User: The target is the regulatory protein RecX from Pseudomonadota: MNDDLARRIRALALAALARREHSRGELKRKLSAQGFGDPAIDAVLGRLADEGLQDDDRFAEAYIHYRVNRGYGAVKIGAELRQRGVDKVLLATLFERLAIDWGERARVAWRKKFGHTMAADHRERAKQARFLEYRGFTGEQITRVVDMKYGQAP

The starting nanobody, numbered sequentially along its chain, is: QVQLVESGGSLVQPGGSLRLSCAASGRTSDIIIMGWFRQAPGKEREFVAAIVLEADYTNYADSAKGRFTLSRDNTKNTVYLQMNSLKPDDTAVYYCAARVLGEGLSLRGISRYWGQGTQVTVSS

A model of the two together, with the target as the first chain:
């Protein structure tokens, strides 16, 4: 590989990482858009990962916390991370390791949007469920929040 | 491990200038990137400027371009942020940051080292 080419790719990747964490897929997309070839990009990004300067695990964990704090659920967060090239096995491992209480996260998002107002009819229940589905919560999590039998507020 | 000490924050009038310094100590040979972030009250910490040391390549946030200049003194492991044409919106705590090569068999490298911060206030 041309040493000047490798140095240019590395400098641009490090400039991006100086701003924030990135996934390997995210960096590859940015570098490809600038016209660099895949073999050269892959070689440089592989070395950056070996050096610990780029790390999909570190990126994904930070991203999960950021989105959780904004009221999003595992379905949406997972889809977003997969789109950024985070491996499905790593994603599953991360969700297990972080042990986020998604039921409580759904309840918090619900309270913030609807102010503890239990649905009075099927139309309102559907509205509340659609909001939580948009936020990326699972059907079980949604049902436990919006139905009187399961989602009763404390 | 690396320690970062910022200095130079103070009160200045709009249109004024200020120079911040960040001195690195410890295992400084492993530092790959040095730079500055800032955090205004009630806002998230945001990127300001950084230098990729091996390439002597500087990168600036849009809000800093044309007004701020990042430079370094390799013999002192120090970076400087020269801030000109300061505006009230530049009021924040400014943090020095460094990224280093990863160490240890059981850990992926440390994401970033941070200094204690230095307050910059732009007010009449």

Where do they meet?

Advisor: The site centres on a target helix bearing L14, A15, A18 and R19, plus the nearby E51 to L53 stretch. The nanobody covers it with I32 and I33 in CDR1, framework F47, V52 and Y57 in CDR2, and several CDR3 residues. All structures and binding changes here are predictions, not measurements.

User: What does L101A+S111W do in CDR3?

Advisor: L101 rests against target E51 and L53, and S111 hydrogen-bonds to target E21. The mutant scores level with its parent, which stays. A101 loses steady contact, while W111 packs against target A18 and bonds to its backbone, so gains may offset losses.

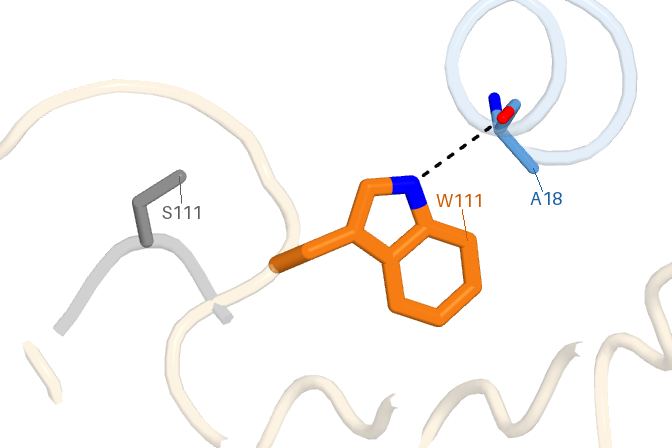
S111W beside target A18, with the old side chain gray, the new one orange and the target blue. Dashes in these pictures mark polar contacts in a single prediction; the text follows the consensus of the predictions, so the two can differ.

User: And L107S?

Advisor: L107, in CDR3, has no stable target contact. Serine is expected to help, and this mutant becomes the parent. S107 makes no steady contact either, but binder G104 gains a backbone hydrogen bond to target R58, suggesting the loop settles differently.

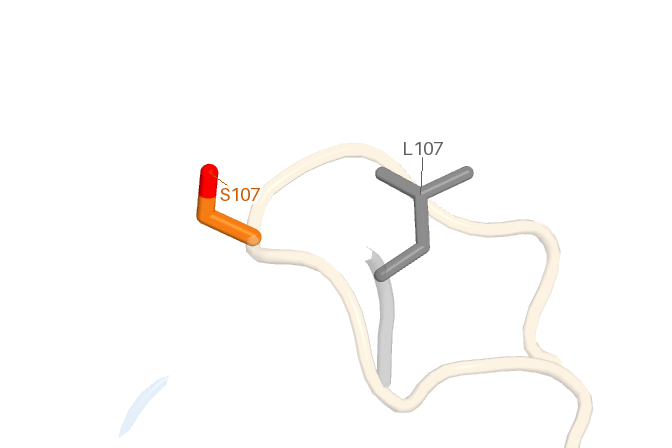
L107S, with no target residue near enough to draw.

User: What about N59H?

Advisor: N59, in CDR2, hydrogen-bonds to the backbone of target A15. The mutant scores far below the parent. Histidine trades that bond for one to target R19 and presses against both residues, while binder G104 and L105 lose contacts. The ring may be too bulky here.

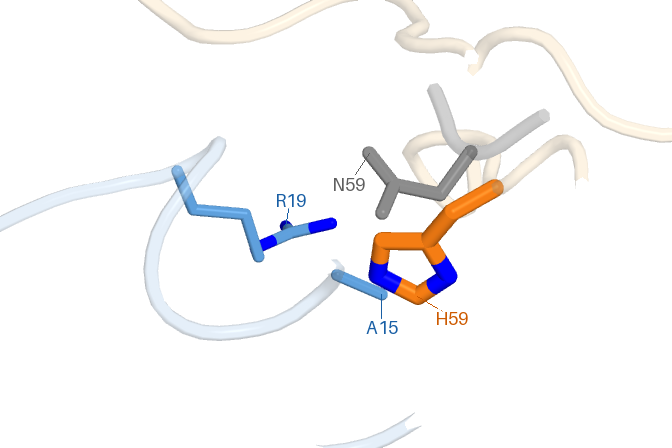
N59H with target A15 and R19.

User: How does I110P fare?

Advisor: I110, in CDR3, makes no lasting target contact. This mutant scores above the parent and replaces it. Proline adds no contact to explain that, though its ring might restrain the loop usefully.

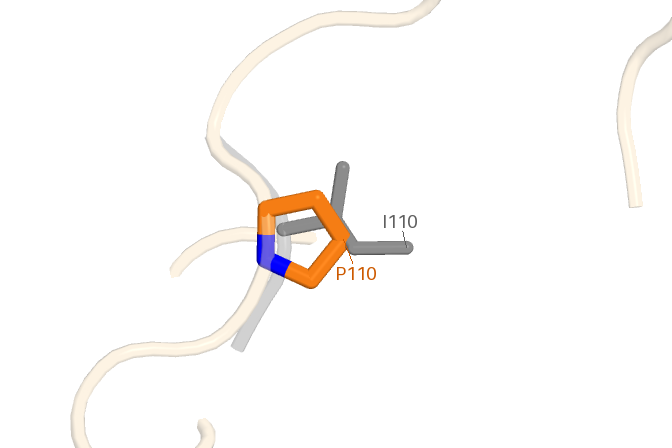
I110P, with no target residue in drawing range.

User: What of R108K+S111Y?

Advisor: In CDR3, R108 forms a salt bridge with target E61, while S111 bonds to target E21 and touches R58. The pair is expected to hurt. Y111 engages target A18 instead, K108 lacks the bridge, and binder L105 loses its packing. Either replacement could be responsible.

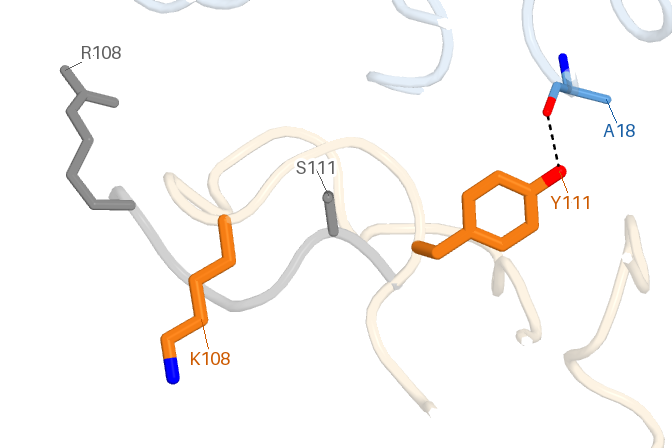
R108K+S111Y with target A18.

User: And A50P?

Advisor: A50, in CDR2, just grazes target A18. Proline scores far below the parent. It packs against that alanine, but binder N59 loses its bond to target A15. Lacking a backbone NH, proline may distort the strand supporting this surface.

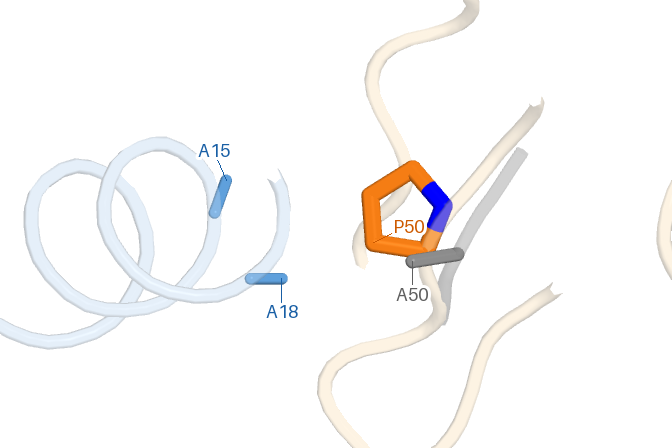
A50P with target A15 and A18.

User: What happens with I32D+L105I?

Advisor: I32 lies against target L14 and L53, and CDR3's L105 against target E51 and G52. The pair is expected to hurt greatly, and the mutant cannot be placed reliably, so its contacts are unknown. Putting a charge beside two leucines is a plausible cost, but neither replacement is isolated.

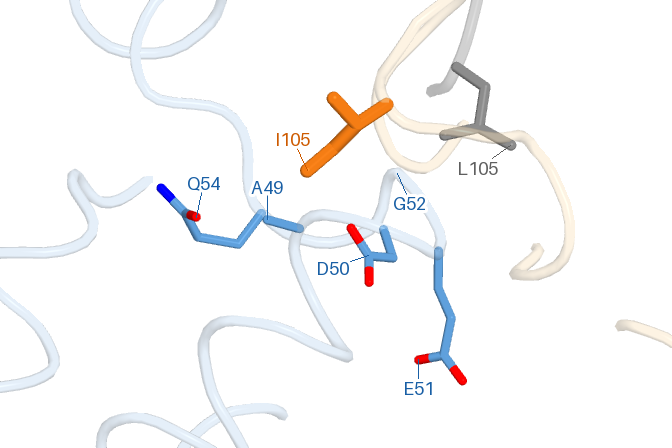
L105I laid onto the parent's pose, with target A49, D50, E51, G52 and Q54.

User: How about G104K?

Advisor: The backbone of G104 bonds to target R58. Lysine makes little predicted difference, so the parent stays. It only brushes target D50, and the backbone bond disappears, suggesting that bond is dispensable.

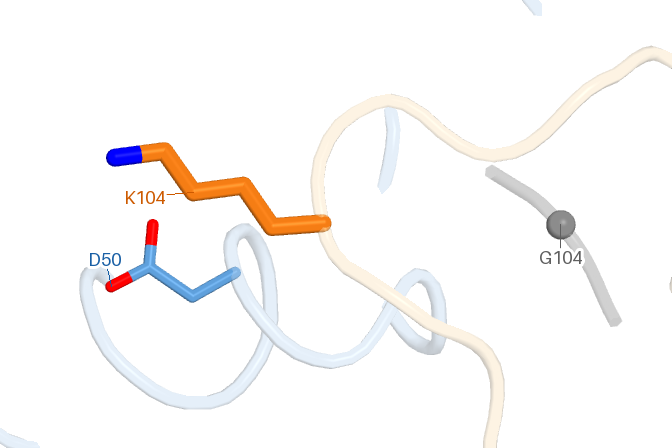
G104K with target D50.

User: And L105P?

Advisor: L105 leans on target E51 and G52. The mutant scores about even with the parent and is not kept. Proline merely skims target G52 and D55, so the leucine's packing probably contributes little.

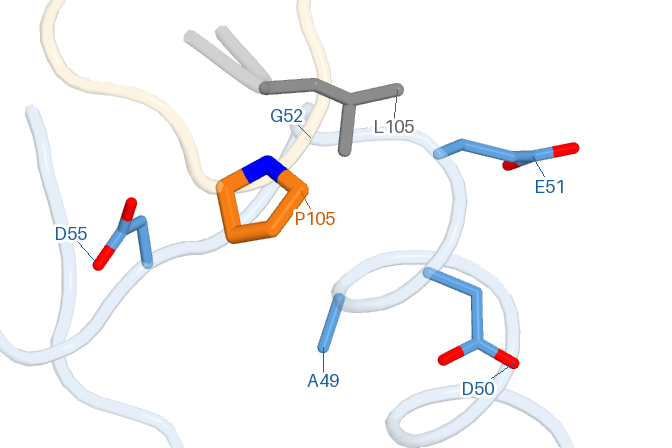
L105P with target A49, D50, E51, G52 and D55.

User: What does A55S+Y57H do in CDR2?

Advisor: A55 grazes target A11, and Y57 covers target A15. The mutant falls far below the parent. S55 keeps the faint contact, but H57 hardly reaches target L12 and A15, and binder V52 also loses A15. Weaker nonpolar coverage may be the cause, though the replacements cannot be separated.

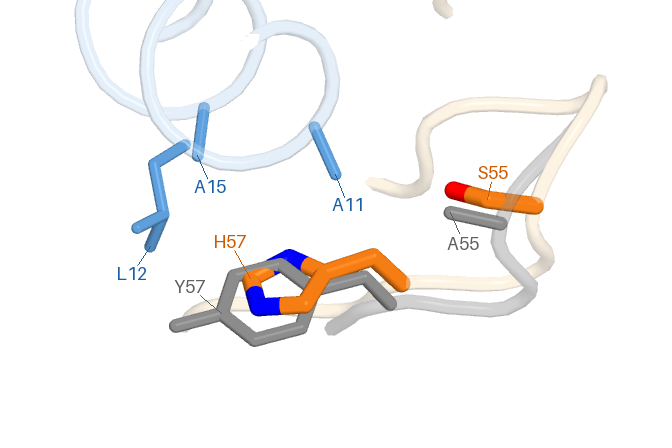
A55S+Y57H with target A11, L12 and A15.

User: What about R99P+R112S in CDR3?

Advisor: Both arginines hydrogen-bond to target backbone: R99 at L17 and L53, R112 at A18. Replacing them is expected to hurt. Neither new residue holds a contact, and the nanobody sits differently, so together the arginines may help orient it.

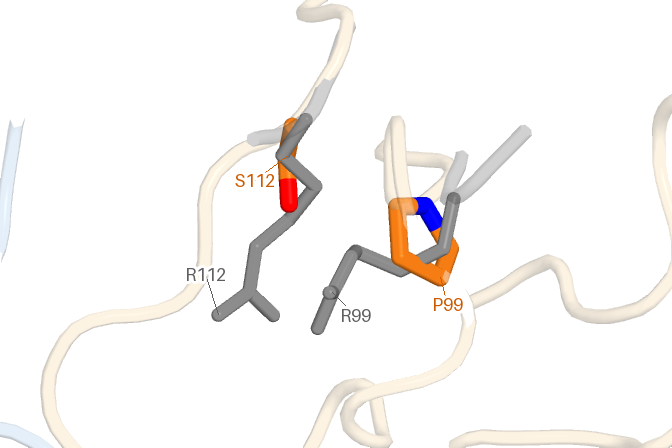
R99P+R112S, with no target residue close enough to show.

User: And G104A+R108F?

Advisor: G104 bonds to target R58, and R108 pairs with target E61. The mutant scores below the parent. A104 lightly touches target G52 and R58, while F108 finds no steady partner. Losing both polar links may account for the drop.

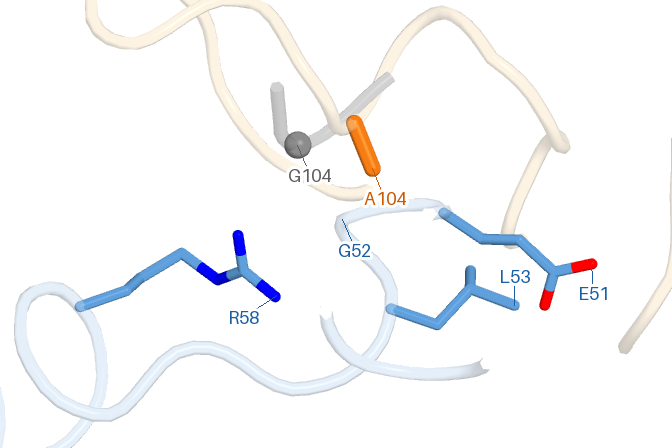
G104A with target E51, G52, L53 and R58.

User: How does A55W fare?

Advisor: A55 scarcely reaches target A11. Tryptophan is expected to hurt. It packs against target R7, but binder E54 stops packing on target R10, so the large ring may disturb its neighbour.

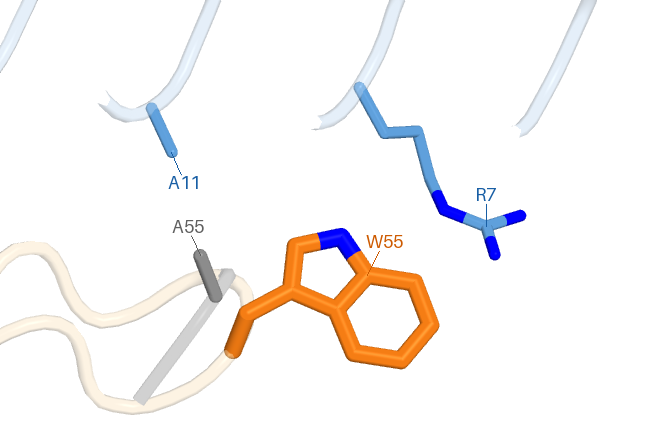
A55W with target R7 and A11.

User: What of N59A?

Advisor: N59 bonds to the backbone of target A15. Predicted binding hardly changes, and the parent stays. Alanine loses the bond and only brushes target R19. Histidine's penalty therefore probably reflects bulk more than the missing bond.

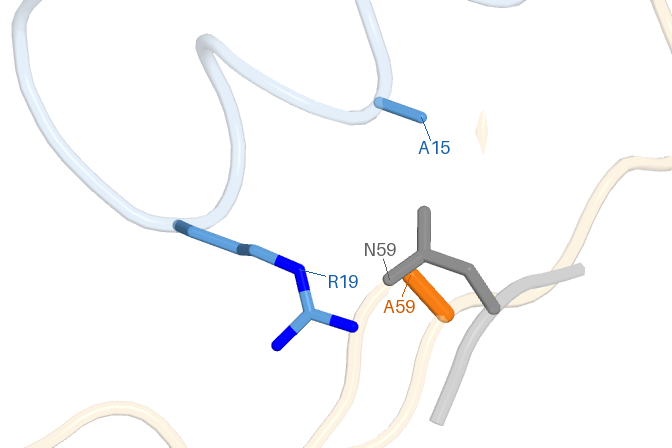
N59A with target A15 and R19.

User: And R99W+R108D?

Advisor: R99 bonds to target L17 and L53 but sits near the like-charged target R58; R108 bridges to target E61. The mutant roughly ties with the parent and is not kept. W99 packs against target A18, and D108 grazes target R58. New packing and reduced repulsion may balance the lost bonds.

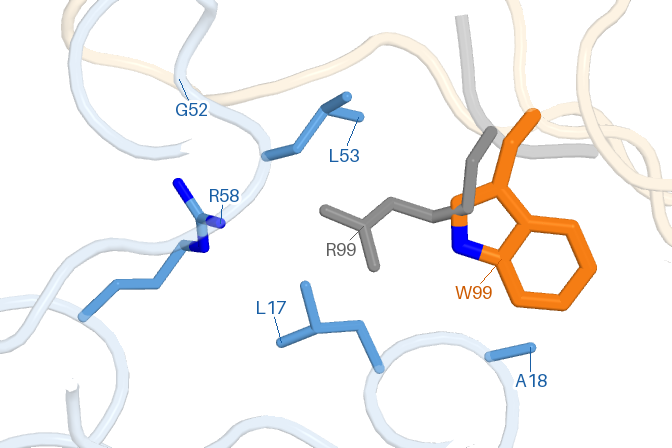
R99W with target L17, A18, G52, L53 and R58.

User: What does I32V+E103G do?

Advisor: I32 contacts target L14 and L53, while CDR3's E103 has no steady partner. The mutant scores above the parent and takes its place. V32 keeps only L53, G103 skims target E51, G52 and R58, and binder R99 gains packing on target L53. Removing an acid near target E51 might let the loop approach, but either replacement could contribute.

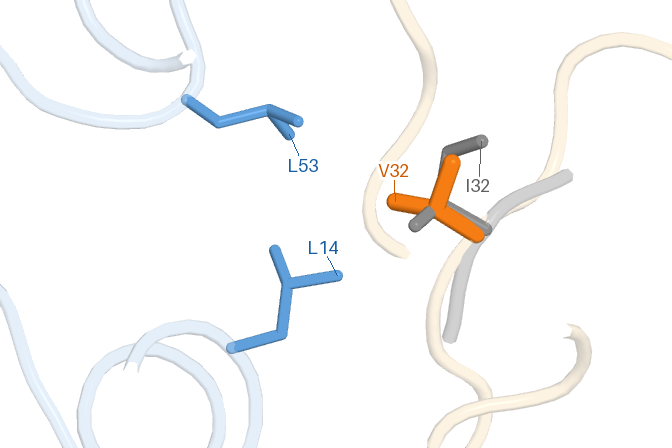
I32V with target L14 and L53.

User: And G109D?

Advisor: G109, in CDR3, has no regular target contact. Aspartate is expected to be neutral and is not carried forward. It finds no partner either; binder L105 regains target E51 while binder E54 loses packing on target R10, perhaps an even trade.

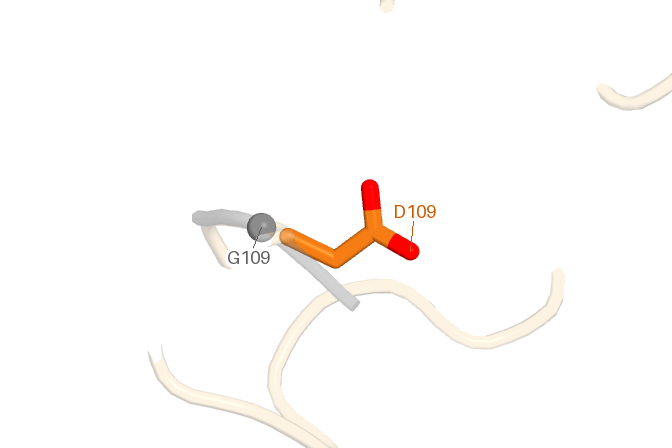
G109D, with no target residue near enough to appear.

User: Which design is best overall?

Advisor: I32V+E103G+L107S+I110P scores far above the start, with a confidently predicted interface: QVQLVESGGSLVQPGGSLRLSCAASGRTSDIVIMGWFRQAPGKEREFVAAIVLEADYTNYADSAKGRFTLSRDNTKNTVYLQMNSLKPDDTAVYYCAARVLGGGLSSRGPSRYWGQGTQVTVSS

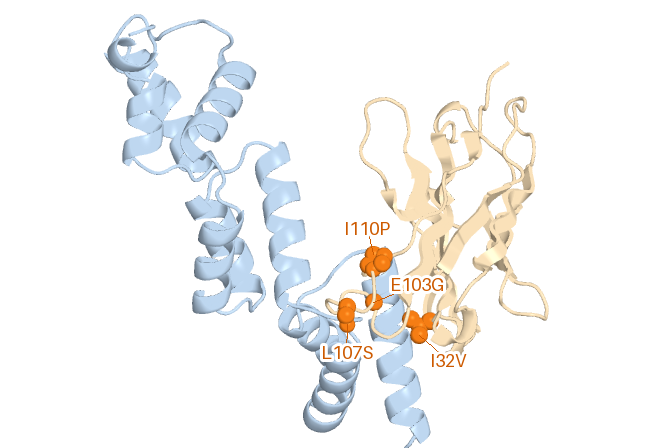
The final complex, with the target pale blue, the binder pale orange and the changed side chains as orange spheres.

User: What does this target want from a binder?

Advisor: The predictions favor nonpolar coverage of target L14, A15, A18 and L53, supplied by the binder's aliphatic V32, I33 and V52 and aromatic F47 and Y57. Around them, binder R99, R112 and G102 bond to target backbone, while binder E44 and E54 pair with target R70 and R10. Several of these positions are never varied, so their roles rest on the modelled structure.

They also favor compact residues at binder 50, 55 and 59, and serine at 107 and proline at 110, which may shape CDR3. They disfavor proline at 50, tryptophan at 55 and histidine at 59. Paired replacements also suggest, less certainly, avoiding a negative charge at 32, the loss of Y57, or removing R99 and R112 together.